Minibinder design against Protein C10

The target was Protein C10, a eukaryotic protein, and the sequence used may represent a single domain of it. The binder was a 93-residue miniprotein. Structures and binding effects alike came from computer prediction, and none was measured.

Target sequence: MEPKTLTVDEARSAIREVVAAFNEPANLEKMNKARAEAGDDLAKMMQIVVPVALQIQTEVIKKYGFEPDNKGVMAFTMAIKAHSPNDEEISRLEAELKKKFLPQKKN

Starting binder sequence: HPWSELVEIMAEIVRRMRRAAERGEKRGRLRRVQRLGRDRYILTLHIPGLGGRVEMLVSIPVPGGILVLDYADFLDFYERFKEQVEEAKRRAQ

Backbone model:
């Protein structure tokens, strides 16, 4: 019942790779299509956008030993959050990642 | 209405987080994620010992998987989602 942990170097590498995956042209296109279909409907966002974002994230986090499922996503998020108070880059990239799961905002 | 059930789950998270925050604020202690059921989660207040702002992590089971939010983002999402559900219910009348 032990939470999986990452060193700061592993955390930095993992969060960089996750954010980079969202910026790949194919993944960016998938996300843009999903967001366009959902519009401002939050129920549709949860049904359409969230699965696409999770697919992108889970493909990366499995390389760092996290299960590619909801439990692994939660464990990864906690492992990153352990470092974000003390690492400016991890904090910034964490904020970038959460934007992928939220409704599109102005600007 | 199935979306109303999700709204009620979120409302219960808010009530529990408020109680945990009040207890945690007095104690200043780090708390853990607590699972209450198959698809229900409660974040026990995470209070940094350095006097920093409290950042709580909320997990919401959704049809597409899981949505993991900082508490501030969760509150914004909850309020907007609740309004959309209420509007849908008014249109059904």
């Amino acid at each position: 019942m032990e939470p999986k942990t990452l060193t700061v170097d592993e955390a930095r590498s993992a969060i960089r790779e996750v954010v980079a995956a969202f910026n790949e042209p194919a993944n960016l296109e998938k996300m843009n299509k999903a967001r366009a279909e959902a519009g401002d409907d939050l129920a549709k966002m949860m049904q359409i956008v969230v699965p696409v974002a999770l697919q992108i994230q889970t493909e990366v986090i499995k390389k760092y030993g996290f299960e590619p499922d909801n439990k692994g996503v939660m464990a990864f998020t906690m492992a990153i959050k352990a470092h974000s108070p003390n690492d400016e880059e991890i904090s910034r990239l964490e904020a970038e990642l959460k934007k992928k799961f939220l409704p599109q905002k102005k600007n | 209405h199935p979306w109303s059930e999700l709204v009620e789950i979120m409302a219960e998270i808010v009530r529990r987080m408020r109680r945990a925050a009040e207890r945690g604020e007095k104690r200043g202690r780090l708390r853990r994620v607590q699972r209450l059921g198959r698809d229900r989660y409660i974040l026990t207040l995470h209070i940094p010992g350095l006097g920093g702002r409290v950042e709580m992590l909320v997990s919401i089971p959704v049809p597409g998987g899981i949505l993991v939010l900082d508490y501030a983002d969760f509150l914004d999402f909850y309020e907007r989602f609740k309004e959309q559900v209420e509007e849908a219910k008014r249109r059904a009348q």

The site was largely helical and rich in methionine. On the target, L42, A43, M45 and M46 formed a hydrophobic patch that met the binder's two helices. Target V50, L54, N70, V73, M74 and T77 faced the binder's strands, while target K81 and K98 paired with its acidic side chains. Each step below mutated the best design so far, called the parent, and was compared with it.

Step 1. W3L/R35Q/F77W was made in the starting design. Binder W3, in the first helix, had rested on target A43, M46 and Q47, and binder F77, in the second, on target L42, M45 and M46. Binder R35, in the first strand, had no consistent contact. The variant was predicted to bind far worse and was dropped. It could not be placed reliably on the target. Shrinking one aromatic residue while enlarging another may have spoiled the fit around target M46, though their effects were not separated.

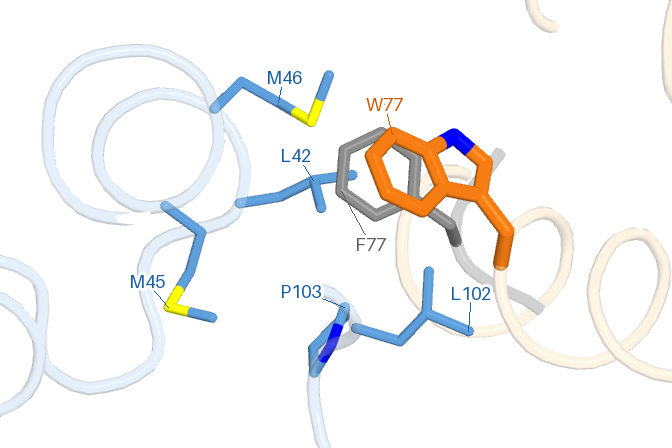
Binder F77W near target L42, M45 and M46, with the old side chain in gray, the new one in orange and target residues in blue. In every panel, a dashed line is a polar contact in that particular model; some don't hold up in repeat predictions, and the text doesn't count them.

Step 2. G64Y/I66V/Q84A altered a binder loop, the fourth strand and the second helix. G64 had formed a backbone hydrogen bond with target M46, I66 had touched target L54, N70 and V73, and Q84 had hydrogen-bonded to the backbone of target D40 and L42. This combination ranked far lower, and the parent stayed. No dependable binding mode emerged. Tyrosine may have crowded a loop suited to glycine, and alanine could not supply glutamine's side-chain hydrogen bonds.

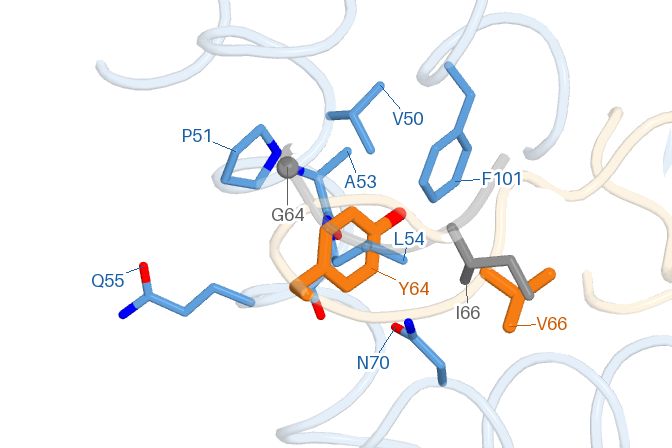
Binder G64Y/I66V, overlaid on the parent's pose, with target residues including V50, P51, L54 and N70.

Step 3. In R38D/V68P/R80W, binder R38 was a loop residue with no regular partner. Binder V68, in the fourth strand, had lain against target M74 and T77, and binder R80, in the second helix, against target P103. The calculation strongly disfavored the variant, which was discarded. Its position on the target was uncertain. Proline lacks the backbone NH used in strand pairing, making V68P a plausible but unproven cause.

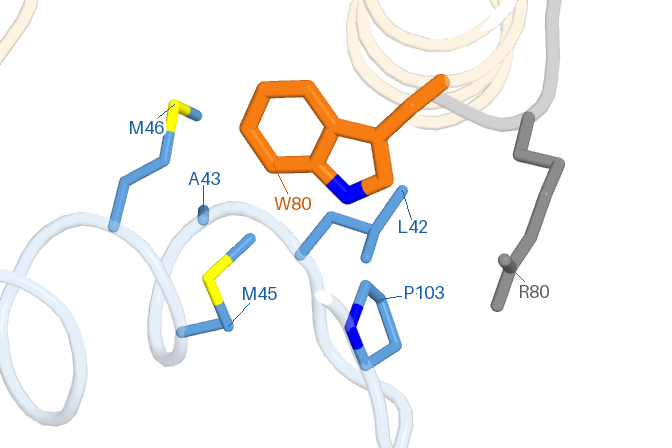
Binder R80W, overlaid on the parent's pose, with target L42, M45, M46 and P103.

Step 4. L43E/V68I/R80L replaced binder L43, a second-strand residue touching target M74, along with binder V68 (on target M74 and T77) and R80 (on target P103). Predicted affinity was higher, and the variant became the parent with all three mutations. Binder I68 now reached target V73 as well, while E43 had no lasting contact and L80 only grazed target L42. The hydrogen bonds from binder G64 to target M46 and from binder G65 to target N70 disappeared, as did the contact of binder I66 with target V73. Fuller packing at binder position 68 was one possible explanation, but this step could not apportion the gain.

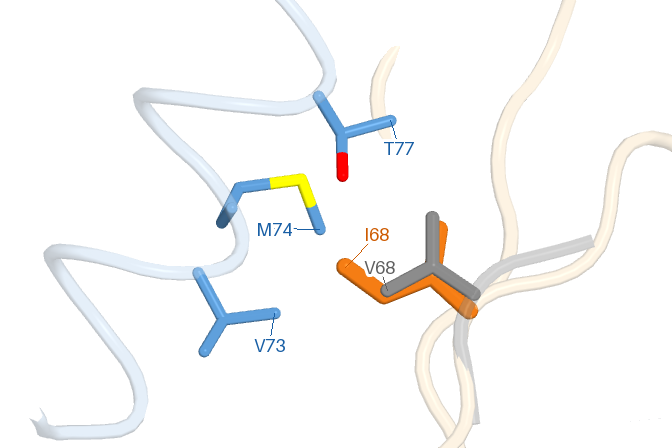
Binder V68I with target V73, M74 and T77.

Step 5. I68V restored the original valine where binder I68 had touched target V73, M74 and T77. The variant ranked about level with the parent, so isoleucine was kept. Valine lost target V73, but new contacts appeared elsewhere, including a salt bridge between binder D70 and target K81. Either branched hydrophobic residue evidently served. The gain in step 4 therefore probably owed more to L43E, R80L or both, although their contacts did not show why.

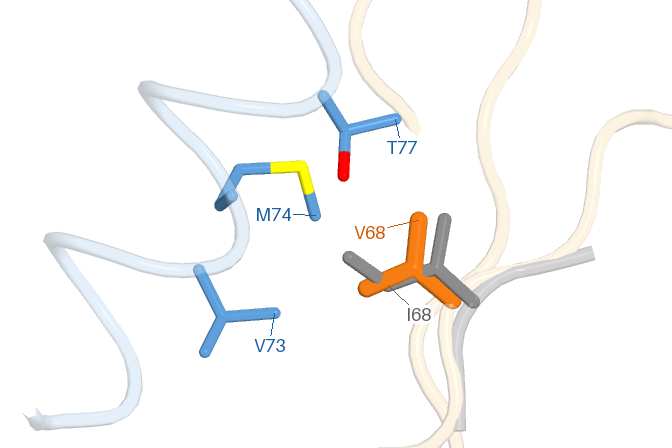
Binder I68V with target V73, M74 and T77.

Step 6. L45A/L50Y/F81L changed two residues in the binder's second strand and one in its second helix. L45 had contacted target M74 and M78, L50 target P85, and F81 target L42, A43 and M46. The variant was predicted to bind worse and was set aside. Binder Y50 still met target P85, but binder A45 no longer engaged the methionines, and binder L81 retained only target L42. Lost hydrophobic coverage at either shortened side chain, or both, was the likely cost.

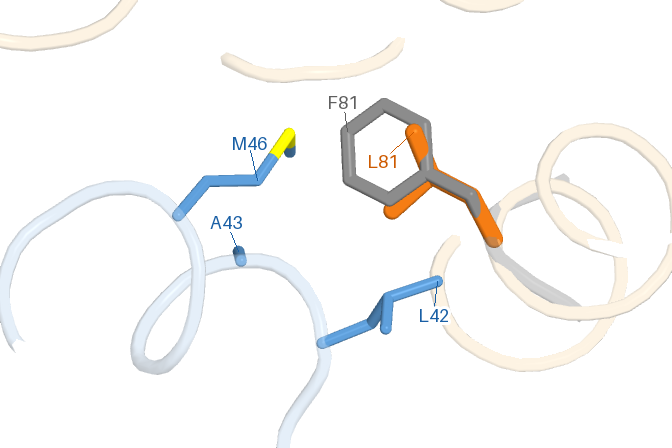
Binder F81L with target L42, A43 and M46.

Step 7. D73H/L80N/F81H lay entirely in the binder's second helix. D73 had formed a salt bridge with target K98 and touched target L102, L80 had brushed target L42, and F81 had covered target L42, A43 and M46. Predicted affinity was far lower, and the parent was retained. The model gave no trustworthy arrangement of the complex. Removing a charge pair while putting polar groups beside a hydrophobic patch could account for this, with no single mutation shown to be responsible.

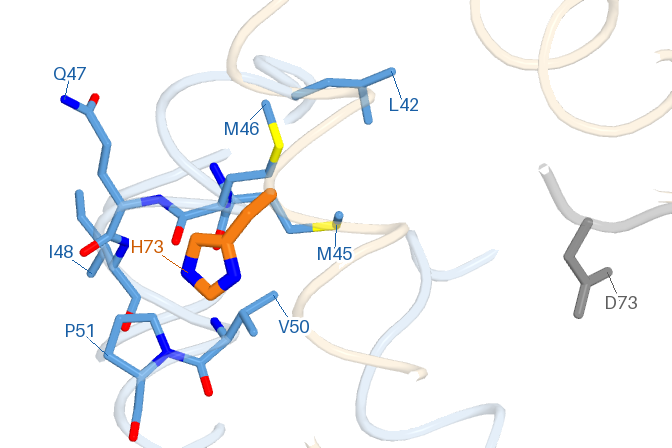
Binder D73H, overlaid on the parent's pose, with target residues including L42, M45, M46 and V50.

Step 8. I66Q/I68N/F77M replaced binder I66, which lay against target N70, binder I68, on target V73, M74 and T77, and binder F77, on target L42, M45 and M46. It ranked lower and was not carried forward. Binder Q66 made a backbone hydrogen bond to target N70, but binder N68 kept only target M74. Binder M77 touched target M45 and P103, leaving L42 and M46, and binder W3 also lost target M46. The added hydrogen bond apparently could not offset the thinner hydrophobic packing.

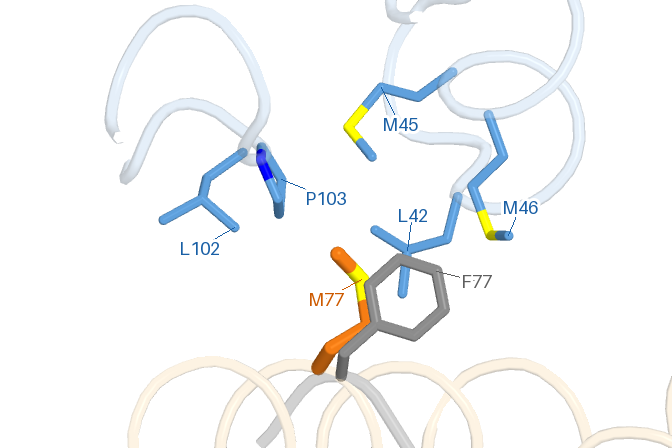
Binder F77M with target L42, M45, M46 and P103.

Step 9. R31L/L45Y/I68H involved three binder strands. R31 had no persistent contact, L45 had met target M74 and M78, and I68 had met target V73, M74 and T77. The calculation disfavored this variant, leaving the parent in place. Binder L31 stayed clear of the target and Y45 kept both methionines, while H68 lost target T77 and neighboring binder L67 lost target V50. Together with step 8, this suggested that polar side chains suited binder position 68 poorly, though both variants carried other mutations.

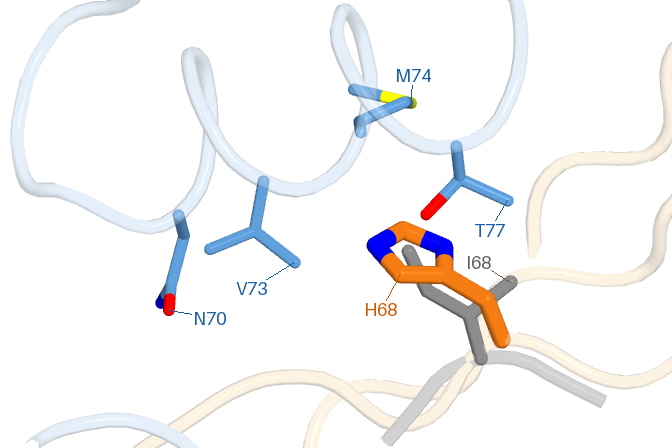
Binder I68H with target N70, V73, M74 and T77.

Step 10. D76N removed a negative charge from the binder's second helix, at a residue with no stable target contact. Predicted affinity was essentially unchanged, and the mutation was not adopted. Asparagine found no partner either, so this charge seemed to matter little to the interface.

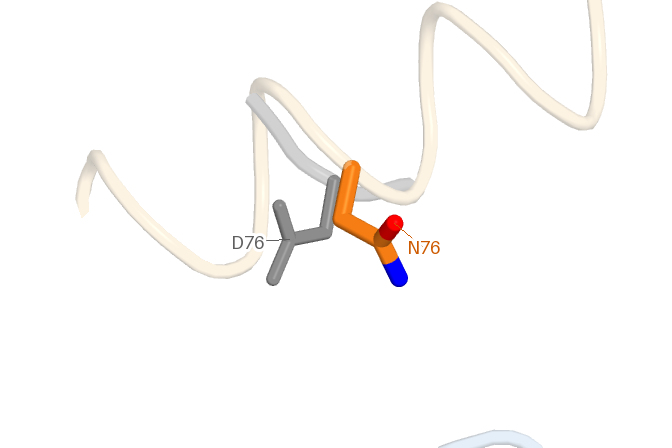
Binder D76N, with no target residue near enough to be drawn.

Step 11. L45M exchanged the binder leucine that sat against target M74 and M78. The variant was predicted to bind about as well as the parent, which kept its leucine. Methionine preserved both contacts, as might be expected of a flexible hydrophobic side chain of similar size.

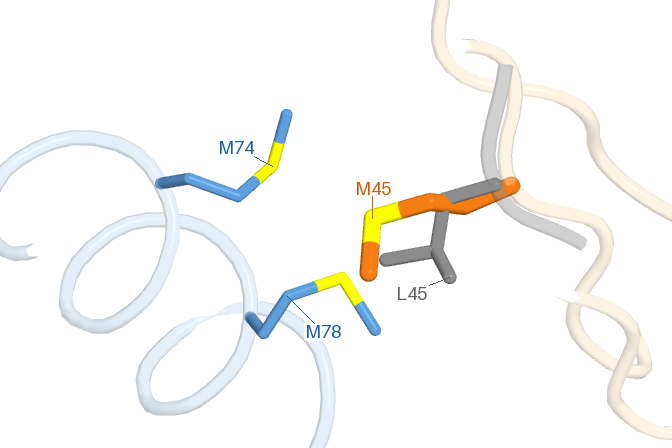
Binder L45M with target M74 and M78.

Step 12. R29A/E55D/S59T changed a loop residue and two third-strand residues of the binder. All had been in marginal contact: R29 with target P3 and M78, E55 with target K81, and S59 with target M74. The ranking hardly moved, and the parent stood. Binder A29 and D55 had no regular contacts, and T59 still skimmed target M74. Binder P63 gained target P51 and binder I66 gained a backbone hydrogen bond to target N70, without net benefit. The mutated positions appeared peripheral.

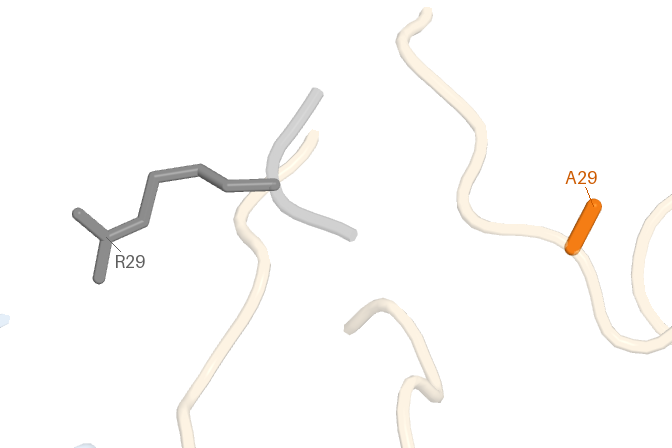
Binder R29A, with the parent overlaid on the new pose and no target residue close enough to be drawn.

Step 13. I66V shortened the binder residue lying against target N70 in the fourth strand. The calculation was indifferent to it, and isoleucine remained. Valine held the same contact, and binder P63 picked up target P51. This tolerance pointed to G64Y or Q84A as the likelier cause of the large drop in step 2, although the parent had changed since then.

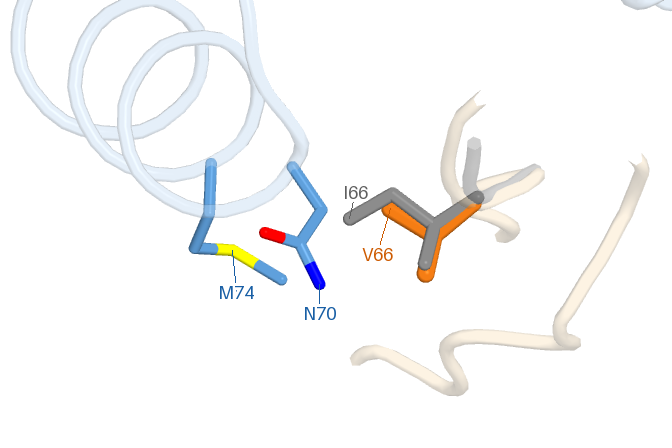
Binder I66V with target N70 and M74.

Step 14. F81R put arginine in place of the binder phenylalanine that spanned target L42, A43 and M46. The variant was predicted to bind far worse and was rejected. Arginine touched only target L42, and new contacts from binder I60 to target M46 and from binder F77 to target P103 did not compensate. This single mutation isolated the importance of binder F81. Since leucine and histidine there had also appeared in lower-ranked variants, the patch probably needed a broad, nonpolar ring.

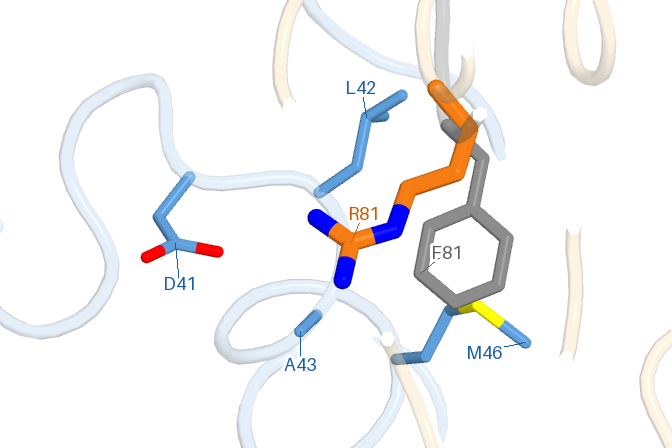
Binder F81R with target D41, L42, A43 and M46.

Step 15. I47L/L50F/L57V swapped hydrophobic residues in the binder's second and third strands. I47 had touched target M78, L50 target P85, and L57 target K81. The variant ranked much like the parent and was not taken up. All the old partners were kept, while binder F50 added target A82 and binder V57 added target M78. This edge of the site seemed to accept several nonpolar shapes without rewarding the extra contact.

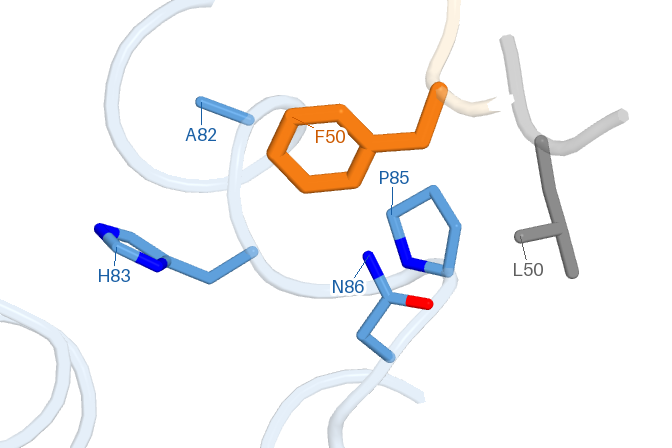
Binder L50F with target A82, H83, P85 and N86.

Step 16. R31E/V62E/G65M again changed binder R31, which had no fixed partner. Binder V62, in the third strand, had rested on target M46 and V50, and binder G65, in the fourth, had lightly touched target L54 and N70. Predicted affinity was lower, so the parent was kept. Neither glutamate engaged the target. Binder M65 took over target M46 and V50, and other contacts shifted, with binder L50 losing target P85. A charge beside this nonpolar surface, or added bulk at the glycine, may have been responsible.

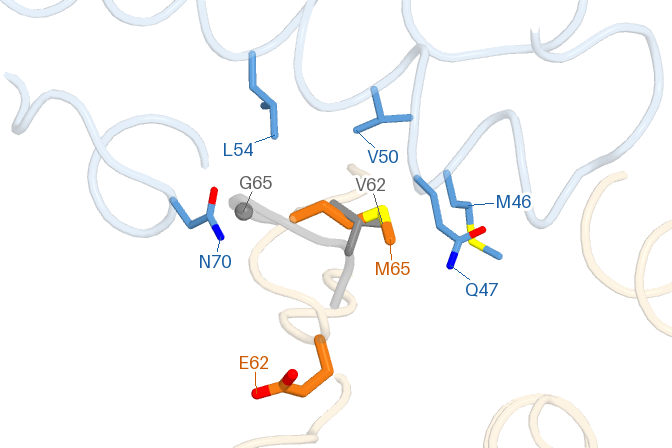
Binder G65M and V62E with target M46, Q47, V50, L54 and N70.

Step 17. P61N replaced a proline in the binder's third strand that had made no sustained target contact. The calculation favored it, and it became the new parent. Binder N61 hydrogen-bonded to target N70. Binder G65 regained its backbone hydrogen bond to the same residue, and binder I66 again touched target V73, while binder P63 lost target Q47 and binder L67 lost target V50. The new amide probably helped anchor the strands at target N70, and removing proline may also have relaxed the backbone.

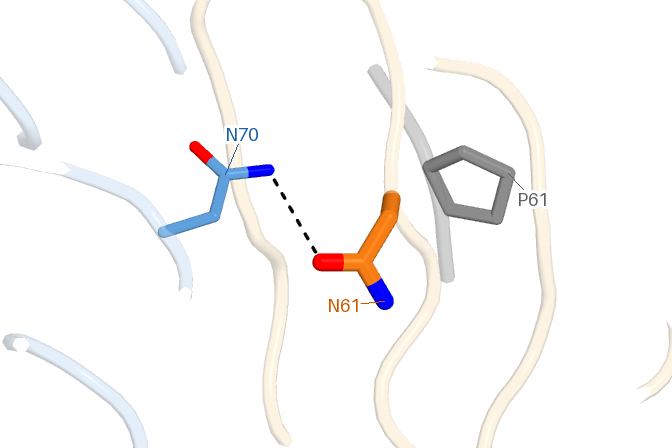
Binder P61N with target N70.

Step 18. N61Q lengthened by one methylene the binder side chain that hydrogen-bonded to target N70. The variant ranked lower, and asparagine was retained. Glutamine lost the hydrogen bond and made only glancing contact with target N70. Because it too was an amide and not a proline, the benefit of asparagine probably depended on its exact reach.

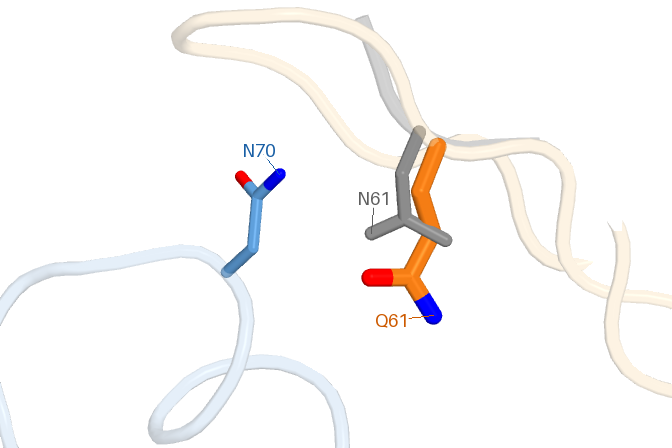
Binder N61Q with target N70.

The best design came from step 17 and carried L43E/P61N/V68I/R80L. It was predicted to bind far better than the starting design, and its interface was modelled with confidence.

Final binder sequence: HPWSELVEIMAEIVRRMRRAAERGEKRGRLRRVQRLGRDRYIETLHIPGLGGRVEMLVSINVPGGILILDYADFLDFYELFKEQVEEAKRRAQ

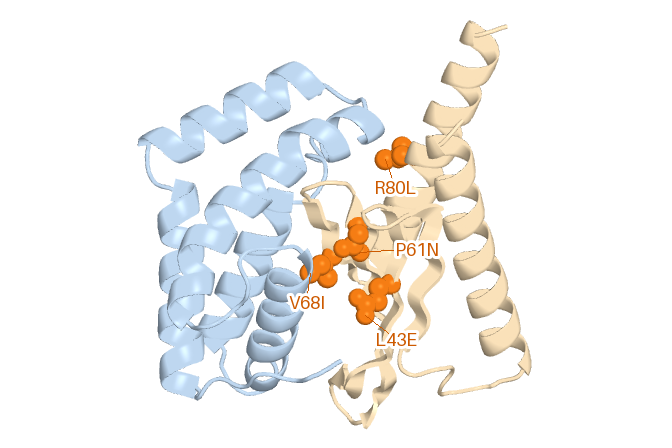
The final complex, with the target in pale blue, the binder in pale orange and side chains that differ from the start as orange spheres.

Overall, the predictions favored aromatic cover for target L42, A43, M45 and M46, supplied by binder W3, F77 and F81. The evidence was firmest for F81, since the other two were changed only in combinations. At target N70 they favored a short amide, binder N61, accompanied by a backbone hydrogen bond from binder G65. Target V73, M74 and T77 suited isoleucine or valine at binder position 68, and leucine or methionine served at binder position 45, beside target M74. Binder V62 on target M46, the salt bridges from binder D70 and D73 to target K98, and the hydrogen bonds from binder Q84 to the backbone of target D40 and L42 all remained, though none was tested alone. Binder E43 and L80 were worth keeping together, as their shares of the gain were unresolved.

The clearest mutations to avoid, by the calculation, were arginine at binder position 81 and glutamine at 61. Combined mutations also argued, less firmly, against proline or polar residues at binder position 68, a charge at 62, bulk at glycines 64 and 65, and smaller side chains on the hydrophobic patches. Conservative swaps at binder positions 47, 50, 57, 66 and 76 were tolerated but brought no predicted gain.